The binder covers a mostly helical surface of ATP synthase subunit delta from Cytophagales, where hydrophobic side chains lie between polar and positively charged ones. It is a 65-residue minibinder that meets this surface with its N-terminal loop and its first and third helices. Every structure and binding effect described here is computed, not measured.

Target sequence: MAAESRVASRYAKSLLDLAVERGELEAVQQDMQLLHTTIRQNRQFELLLTNPIIRSDKKKAVLTALFRGKISLMTGKFLEIISNKNREDVLPGIAAEFLRQYRSYKGITRAQVITTFPLSPELRSRFMAIVAEITGNQVELEEKIDKDLIGGYVLRIGDRQIDESLKSKLEELEAEFSKNPYEKAF

Starting binder: INQEEFAEAMLAAFKDKLPKAMRKRLEDILEEVKKSGNEKAFKALERLMDEMMEEMAKDDEDDDD

The predicted pose of the binder on its target:
Amino acid sequence: MAAESRVASRYAKSLLDLAVERGELEAVQQDMQLLHTTIRQNRQFELLLTNPIIRSDKKKAVLTALFRGKISLMTGKFLEIISNKNREDVLPGIAAEFLRQYRSYKGITRAQVITTFPLSPELRSRFMAIVAEITGNQVELEEKIDKDLIGGYVLRIGDRQIDESLKSKLEELEAEFSKNPYEKAF
Amino acid sequence: INQEEFAEAMLAAFKDKLPKAMRKRLEDILEEVKKSGNEKAFKALERLMDEMMEEMAKDDEDDDD
Repeated sequence: MAAESRVASRYAKSLLDLAVERGELEAVQQDMQLLHTTIRQNRQFELLLTNPIIRSDKKKAVLTALFRGKISLMTGKFLEIISNKNREDVLPGIAAEFLRQYRSYKGITRAQVITTFPLSPELRSRFMAIVAEITGNQVELEEKIDKDLIGGYVLRIGDRQIDESLKSKLEELEAEFSKNPYEKAF
Repeated sequence: INQEEFAEAMLAAFKDKLPKAMRKRLEDILEEVKKSGNEKAFKALERLMDEMMEEMAKDDEDDDD
């Protein structure tokens, strides 16, 4: 499990670096999204790829039939390399990891803030700035309103919820700049 | 790529390696899915695809595919 994750990460990194070098990053990203989505939509596809008894030539035949004419040459060559090394079992992980590394490469962190009321533009900018400072990345901030929320807000960065250091920074800024808009309604 | 498209790709990839009866069953079920699209037809497709996966897992002879 952990060793397979490292293998997937290395293949994804190699593909990302090559795609960047050749100016094909967006095409390969679209191809990895297609591969990822197709695996998620078809249980038997993931089972085929990960089954150690099924021969690689059979897996390659399915990959060819699915993706011929739908993916870039670079992605096609990459899949051929994977098949020649009998590593189709890591393709689901490679697709997912490529998409994660793509976001990291573009300097984009996804964050979600859940509040009882809409954020003012000023507070939204402050949340984005804090997340950007902590992560070092550009931020895609999603706002959600949950009227049943107990407390002021929930902030998630990637798959993590707020920790104490981030909460302390947000409380400090909140006190500095404003009435507390998401607590006023109570 | 949806389940019907995936099943068609598997048929194209494995046609000569599948037993003739299984290939015909797959073709018939795919036709039924296209016509009706009902849950029963999709469940039959899913079961046959599982059978096809077991057939493809054999290491032996092409005749058994």

Each trial makes one or more swaps in the binder and is compared with the parent, the best design up to that point.

Trial 1. The binder's I1, in the N-terminal loop, rests against target T38, L66 and F67 and makes backbone hydrogen bonds to Q41 and N42. Does the I1R variant bind better or worse than the parent?

Prediction: Worse, so the parent stays. The variant cannot be placed on the target with confidence. A charged arginine probably suits this largely hydrophobic niche less well than isoleucine.

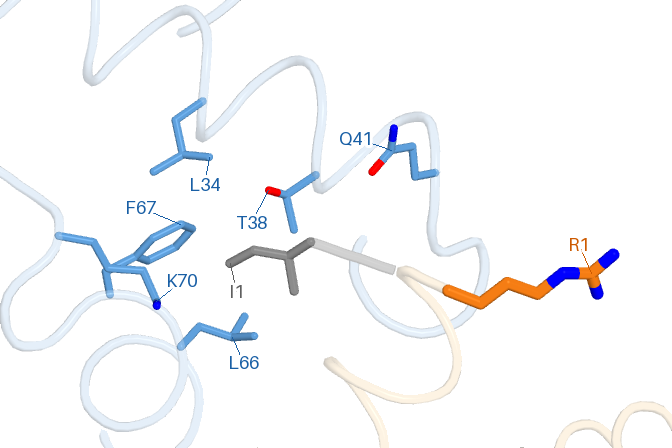
I1R, laid onto the parent's pose near target T38, L66 and F67, with the old side chain gray, the new one orange and target residues blue. Only one of the repeated predictions is pictured each time, with dashes for its possible hydrogen bonds; the text counts only contacts that most of the models share.

Trial 2. In helix 1, binder A9 touches target A65 and L66, while F14 lies against target K58 and V62. What do A9L and F14D together do to the interaction?

Prediction: They loosen it greatly and are discarded. No reliable pose emerges. Leucine may crowd a close fit, or aspartate may put a charge where nonpolar contact is needed; the trial cannot separate these.

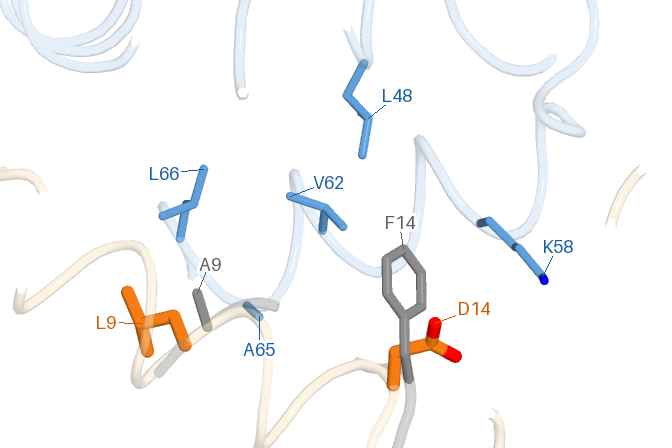
A9L and F14D with target K58, V62, A65 and L66.

Trial 3. Binder E61, late in helix 3, has no steady contact with the target. Would E61A help or hurt the interaction?

Prediction: Help, and the variant becomes the parent. Alanine only grazes target I53, but its neighbors gain contacts: binder A57 with target I54, binder D60 with target I53, and binder D59 with target K58 through a salt bridge. Removing a charge from this very acidic stretch may let it settle against the target.

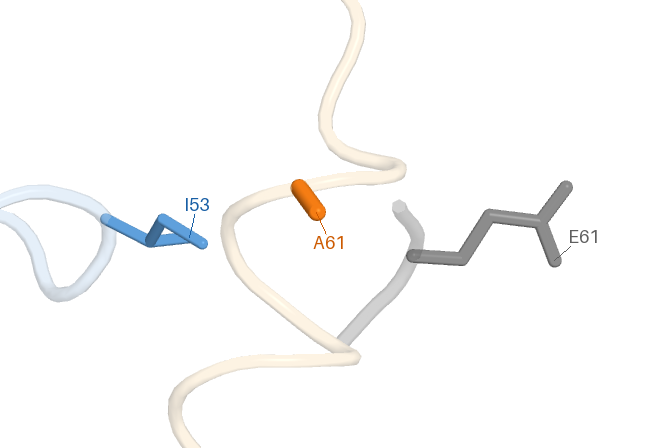
E61A beside target I53, with the old binder laid onto the new pose.

Trial 4. Binder E46, in helix 3, forms a salt bridge with target R43. Would moving to E46D improve on the parent?

Prediction: Yes, an improvement, and it is carried forward. Aspartate keeps the salt bridge and adds backbone and side-chain hydrogen bonding to target Q44. The shorter side chain seems to hold the same charge where it can serve both residues.

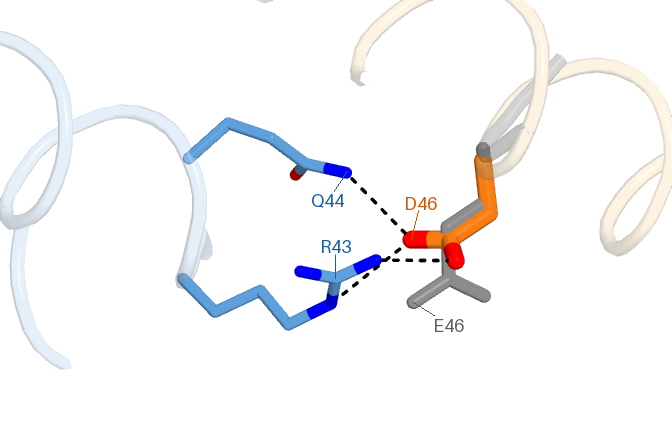
E46D with target R43 and Q44.

Trial 5. Binder M49, a turn further along helix 3, leans on target Q44. Is M49S expected to enhance or reduce affinity?

Prediction: It is expected to reduce it, so methionine stays. Serine still touches Q44, but binder M53 loses its contact with target L47. Methionine may help organize the packing around it.

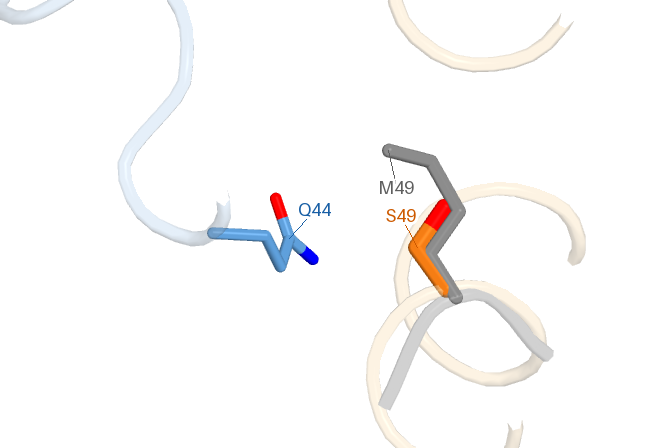
M49S next to target Q44.

Trial 6. Binder D59, in helix 3, makes a salt bridge with target K58. Does D59Q impair binding?

Prediction: No, modelled binding improves, and the swap joins the parent. Glutamine gives up the salt bridge and only brushes K58, so the contacts do not explain the gain. Less repulsion among the binder's closely spaced acidic residues is one possibility.

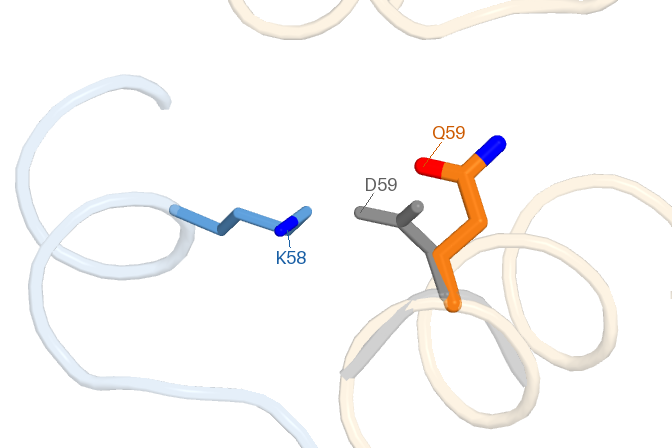
D59Q next to target K58.

Trial 7. Binder D63, near the end of helix 3, makes only glancing contact with target R55. Does D63N bind better or worse than the parent?

Prediction: Neither; it is about the same and is not kept. Asparagine gains a backbone hydrogen bond to R55 without a clear benefit, suggesting that little depends on this contact.

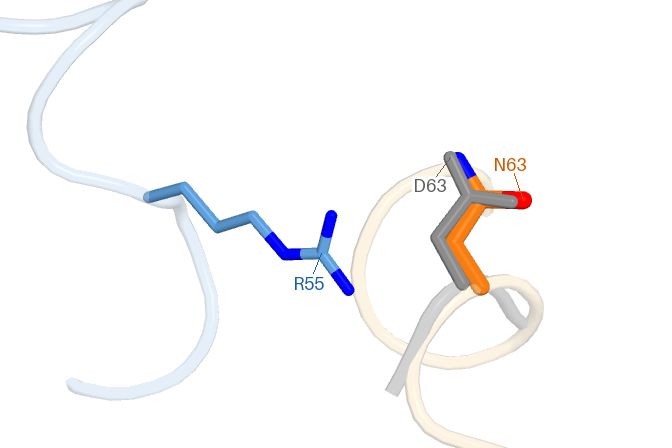
D63N next to target R55.

Trial 8. Binder D60, in helix 3, nestles against target I53, I54, R55 and K58, hydrogen bonding to the backbone of R55 and forming a salt bridge with K58. What does D60E do to the interaction?

Prediction: It loosens it sharply, and aspartate stays. Glutamate retains those contacts and even adds a salt bridge to R55. However, it comes close to the like charge of target D57, and binder A57 loses touch with target I54. The extra length probably brings repulsion and disturbs a snug fit.

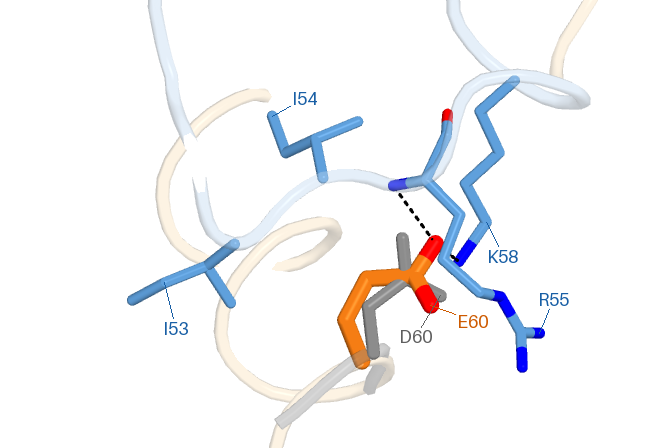
D60E among target I53, I54, R55 and K58.

Trial 9. Binder A13, in helix 1, sits against target A61 and V62, and binder D46 bonds with target R43 and Q44. Would A13Y with D46W help or hurt?

Prediction: Hurt, and badly; neither is kept. Tyrosine touches target A61 but not V62. Tryptophan lies against R43 and keeps the backbone bond to Q44, but loses the salt bridge and side-chain hydrogen bond. Binder M10 and M56 gain contact with target V62 and L48 respectively, while binder M53 leaves target L47. Bulk, lost polar bonds or both could be responsible.

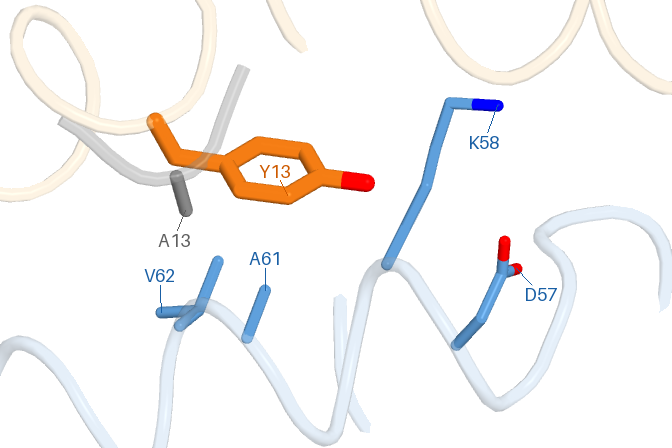
A13Y with target D57, K58, A61 and V62.

Trial 10. Binder A61 just grazes target I53. Would A61V be an improvement on the parent?

Prediction: No, it is a lateral change, and alanine stays. Valine makes fuller contact with I53 to no clear advantage. This suggests that the earlier gain here came from removing glutamate more than from hydrophobic contact.

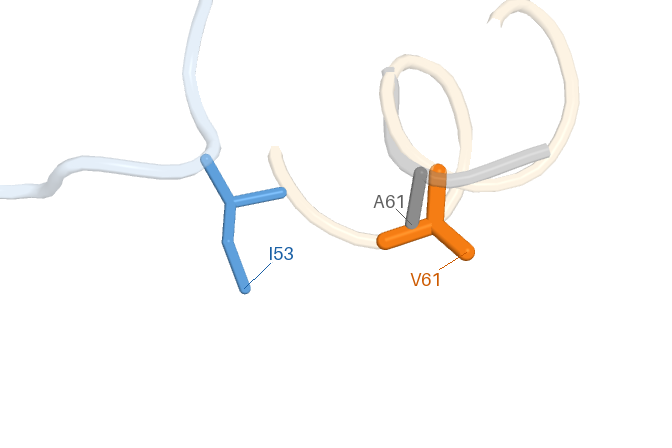
A61V beside target I53.

Trial 11. Binder M53, in helix 3, lies on target L47 and L48, while binder D63 brushes target R55. Are M53L and D63A together expected to enhance or reduce affinity?

Prediction: They are expected to enhance it, and both enter the parent. Leucine contacts target Q44 and L48, and alanine has no steady partner. Leucine may fit the hydrophobic patch better, or shedding another acidic residue may help; neither swap is tested alone.

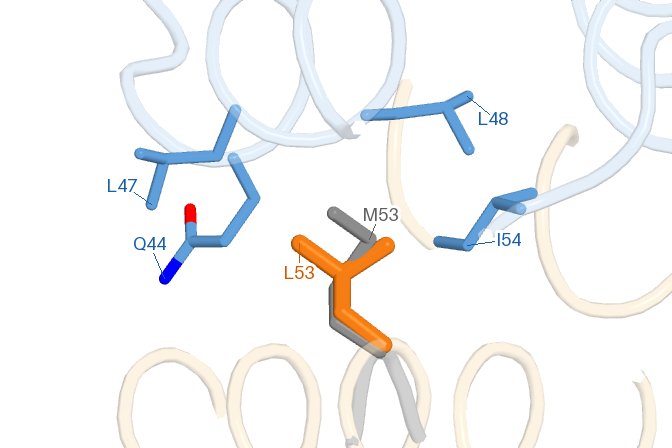
M53L with target Q44, L47, L48 and I54.

Trial 12. Binder M49 still rests on target Q44. Does M49L impair binding?

Prediction: Yes, modelled binding is severely impaired, and the swap is dropped. Leucine contacts target K58 instead. Binder M10 gains target V62, but binder K17, A57 and D60 lose their packing against target K58, I54 and I53 respectively. The branched side chain may force the binder to shift, where flexible methionine does not.

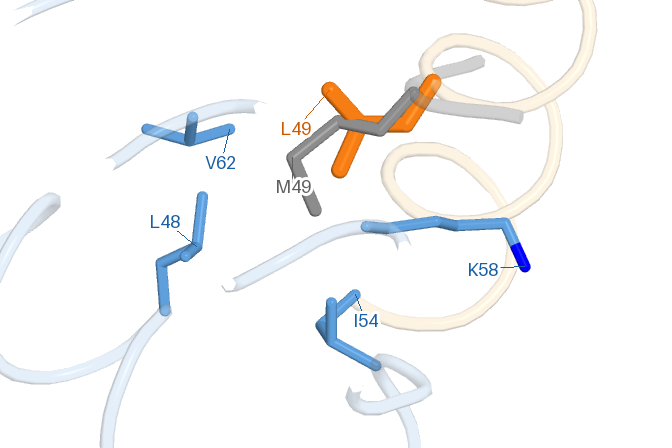
M49L with target L48, I54, K58 and V62, the old binder laid onto the new pose.

Trial 13. Binder L53 sits against target Q44 and L48. Does L53E bind better or worse than the parent?

Prediction: Far worse, so leucine stays. The variant has no dependable pose. Methionine and leucine both fit here, which suggests that the cost lies in pressing a charge against a hydrophobic patch.

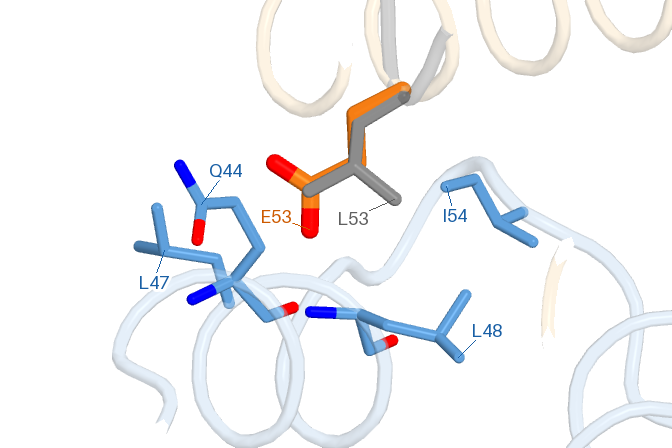
L53E, laid onto the parent's pose near target Q44, L47, L48 and I54.

Trial 14. Binder F14 touches target K58 and V62, and binder A61 grazes target I53. What do F14L and A61R together do to the interaction?

Prediction: Nothing notable; the interaction holds and the parent is unchanged. Leucine keeps phenylalanine's partners, arginine scarcely reaches I53, and binder M10 gains contact with target V62. Position 14 appears not to need an aromatic ring, though the swaps could offset each other.

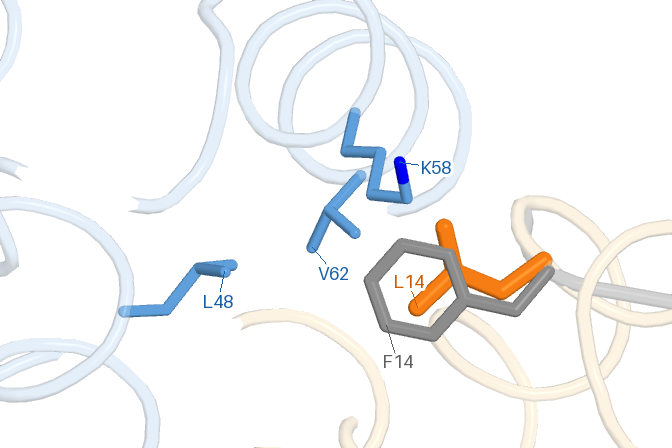
F14L with target L48, K58 and V62.

Trial 15. Binder A12, in helix 1, makes faint contact with target A65. Would A12E help or hurt?

Prediction: Neither, really, and it is not adopted. Glutamate lies against A65 and forms a salt bridge with target R68. At the rim of the interface, that pairing may only repay the cost of displacing water.

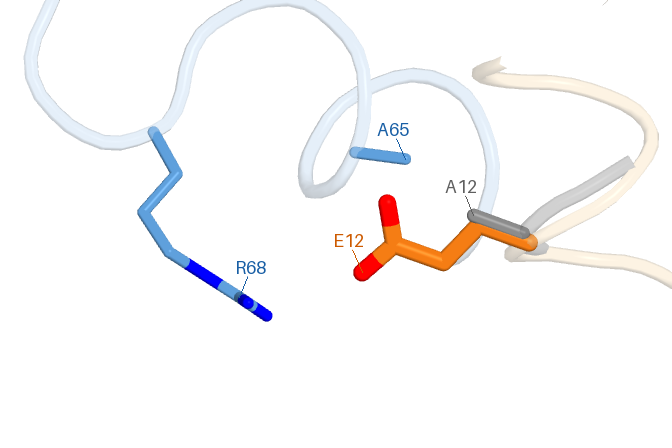
A12E with target A65 and R68.

Trial 16. Binder M49 contacts target Q44, and binder A61 lightly touches target I53. Would combining M49G with A61R improve on the parent?

Prediction: No, it is a sideways move, and the parent stays. Glycine hardly meets Q44, and arginine hardly meets I53. The contacts do not explain why glycine is tolerated where serine and leucine are not. Arginine could be compensating, but neither swap is tested alone.

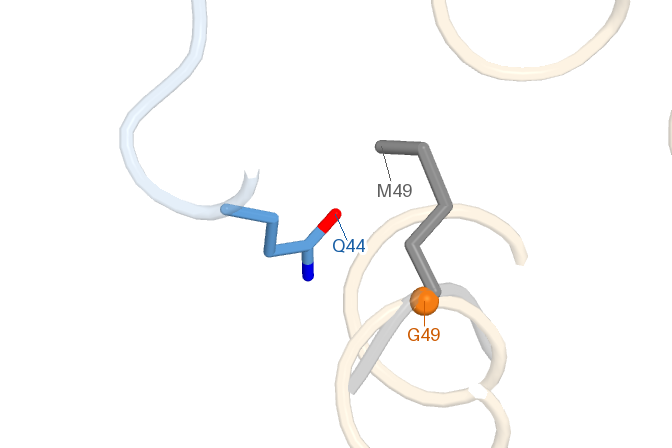
M49G next to target Q44.

Trial 17. Binder N2, in the N-terminal loop, skims target Q41 and N42. Is N2Y expected to enhance or reduce affinity?

Prediction: It is expected to reduce it greatly and is discarded. No trustworthy pose is found. Asparagine's faint contacts do not account for this, but a bulky ring might distort the loop that positions binder I1 and Q3 for their backbone hydrogen bonds.

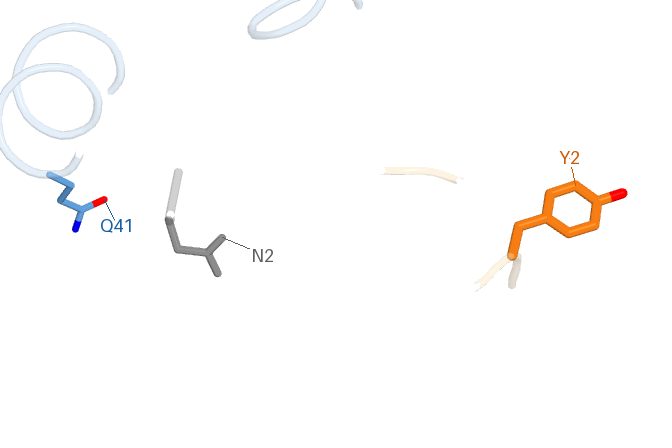
N2Y, laid onto the parent's pose near target Q41.

Trial 18. Binder D50, in helix 3, forms a salt bridge with target R43 and a hydrogen bond with Q44. Does D50E impair binding?

Prediction: Yes, modelled binding is impaired, so aspartate stays. Glutamate loses both bonds and only brushes Q44. The charge is unchanged, so the longer reach probably puts it in the wrong place.

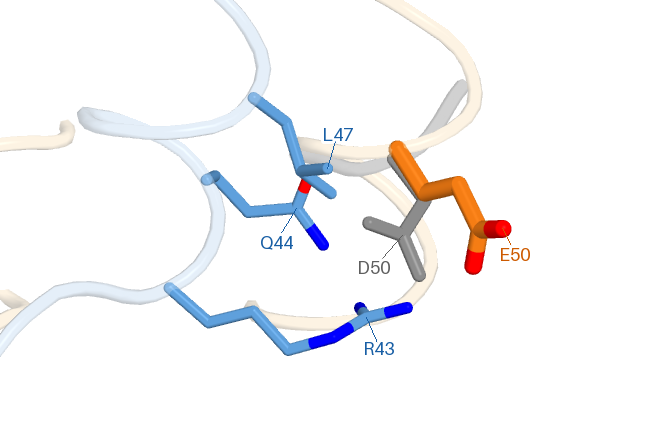
D50E with target R43, Q44 and L47.

The best design overall is the one made in trial 11, carrying E46D, M53L, D59Q, E61A and D63A. It is predicted to bind far better than the starting binder, and its interface is modelled with confidence.

Final binder: INQEEFAEAMLAAFKDKLPKAMRKRLEDILEEVKKSGNEKAFKALDRLMDEMLEEMAKQDADADD

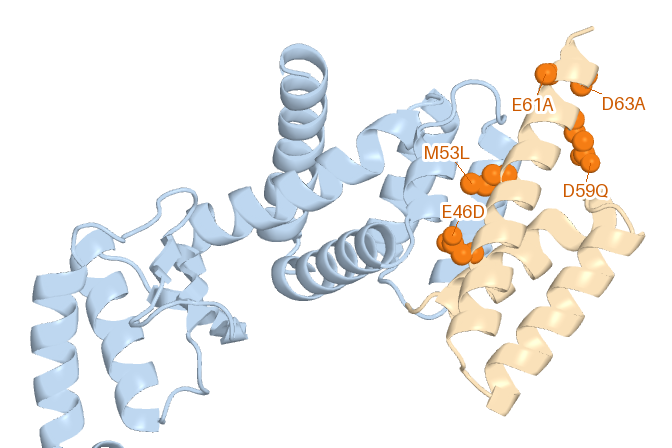
The final complex, with the target pale blue, the binder pale orange and side chains that differ from the start as orange spheres.

The predictions favor a binder that covers this target's hydrophobic surface with nonpolar side chains. Binder I1 fills the niche formed by target L34, T38, L66 and F67, with N2 best left beside it. Binder F6, A9, A13 and F14 line the surface running from target F45 and L66 to V62 and K58, and leucine appears acceptable at 14. Binder L53 covers target L48, and methionine is the safest choice at binder position 49.

For the charged partners, the predictions favor short acidic side chains: binder D46 and D50 against target R43 and Q44, and binder D60 against target K58 and the backbone of R55. Glutamate fares worse at each. Binder D64 also pairs with target R55, while binder positions 59 and 61 do better without their acids.

The predictions argue against charge at binder positions 1 and 53, tyrosine at 2, and serine or leucine at 49. They also advise caution over bulk at 9 and 13, tryptophan at 46 and aspartate at 14, all tested only in pairs. An added salt bridge is not enough reason for a swap, since on this target its placement appears to matter more.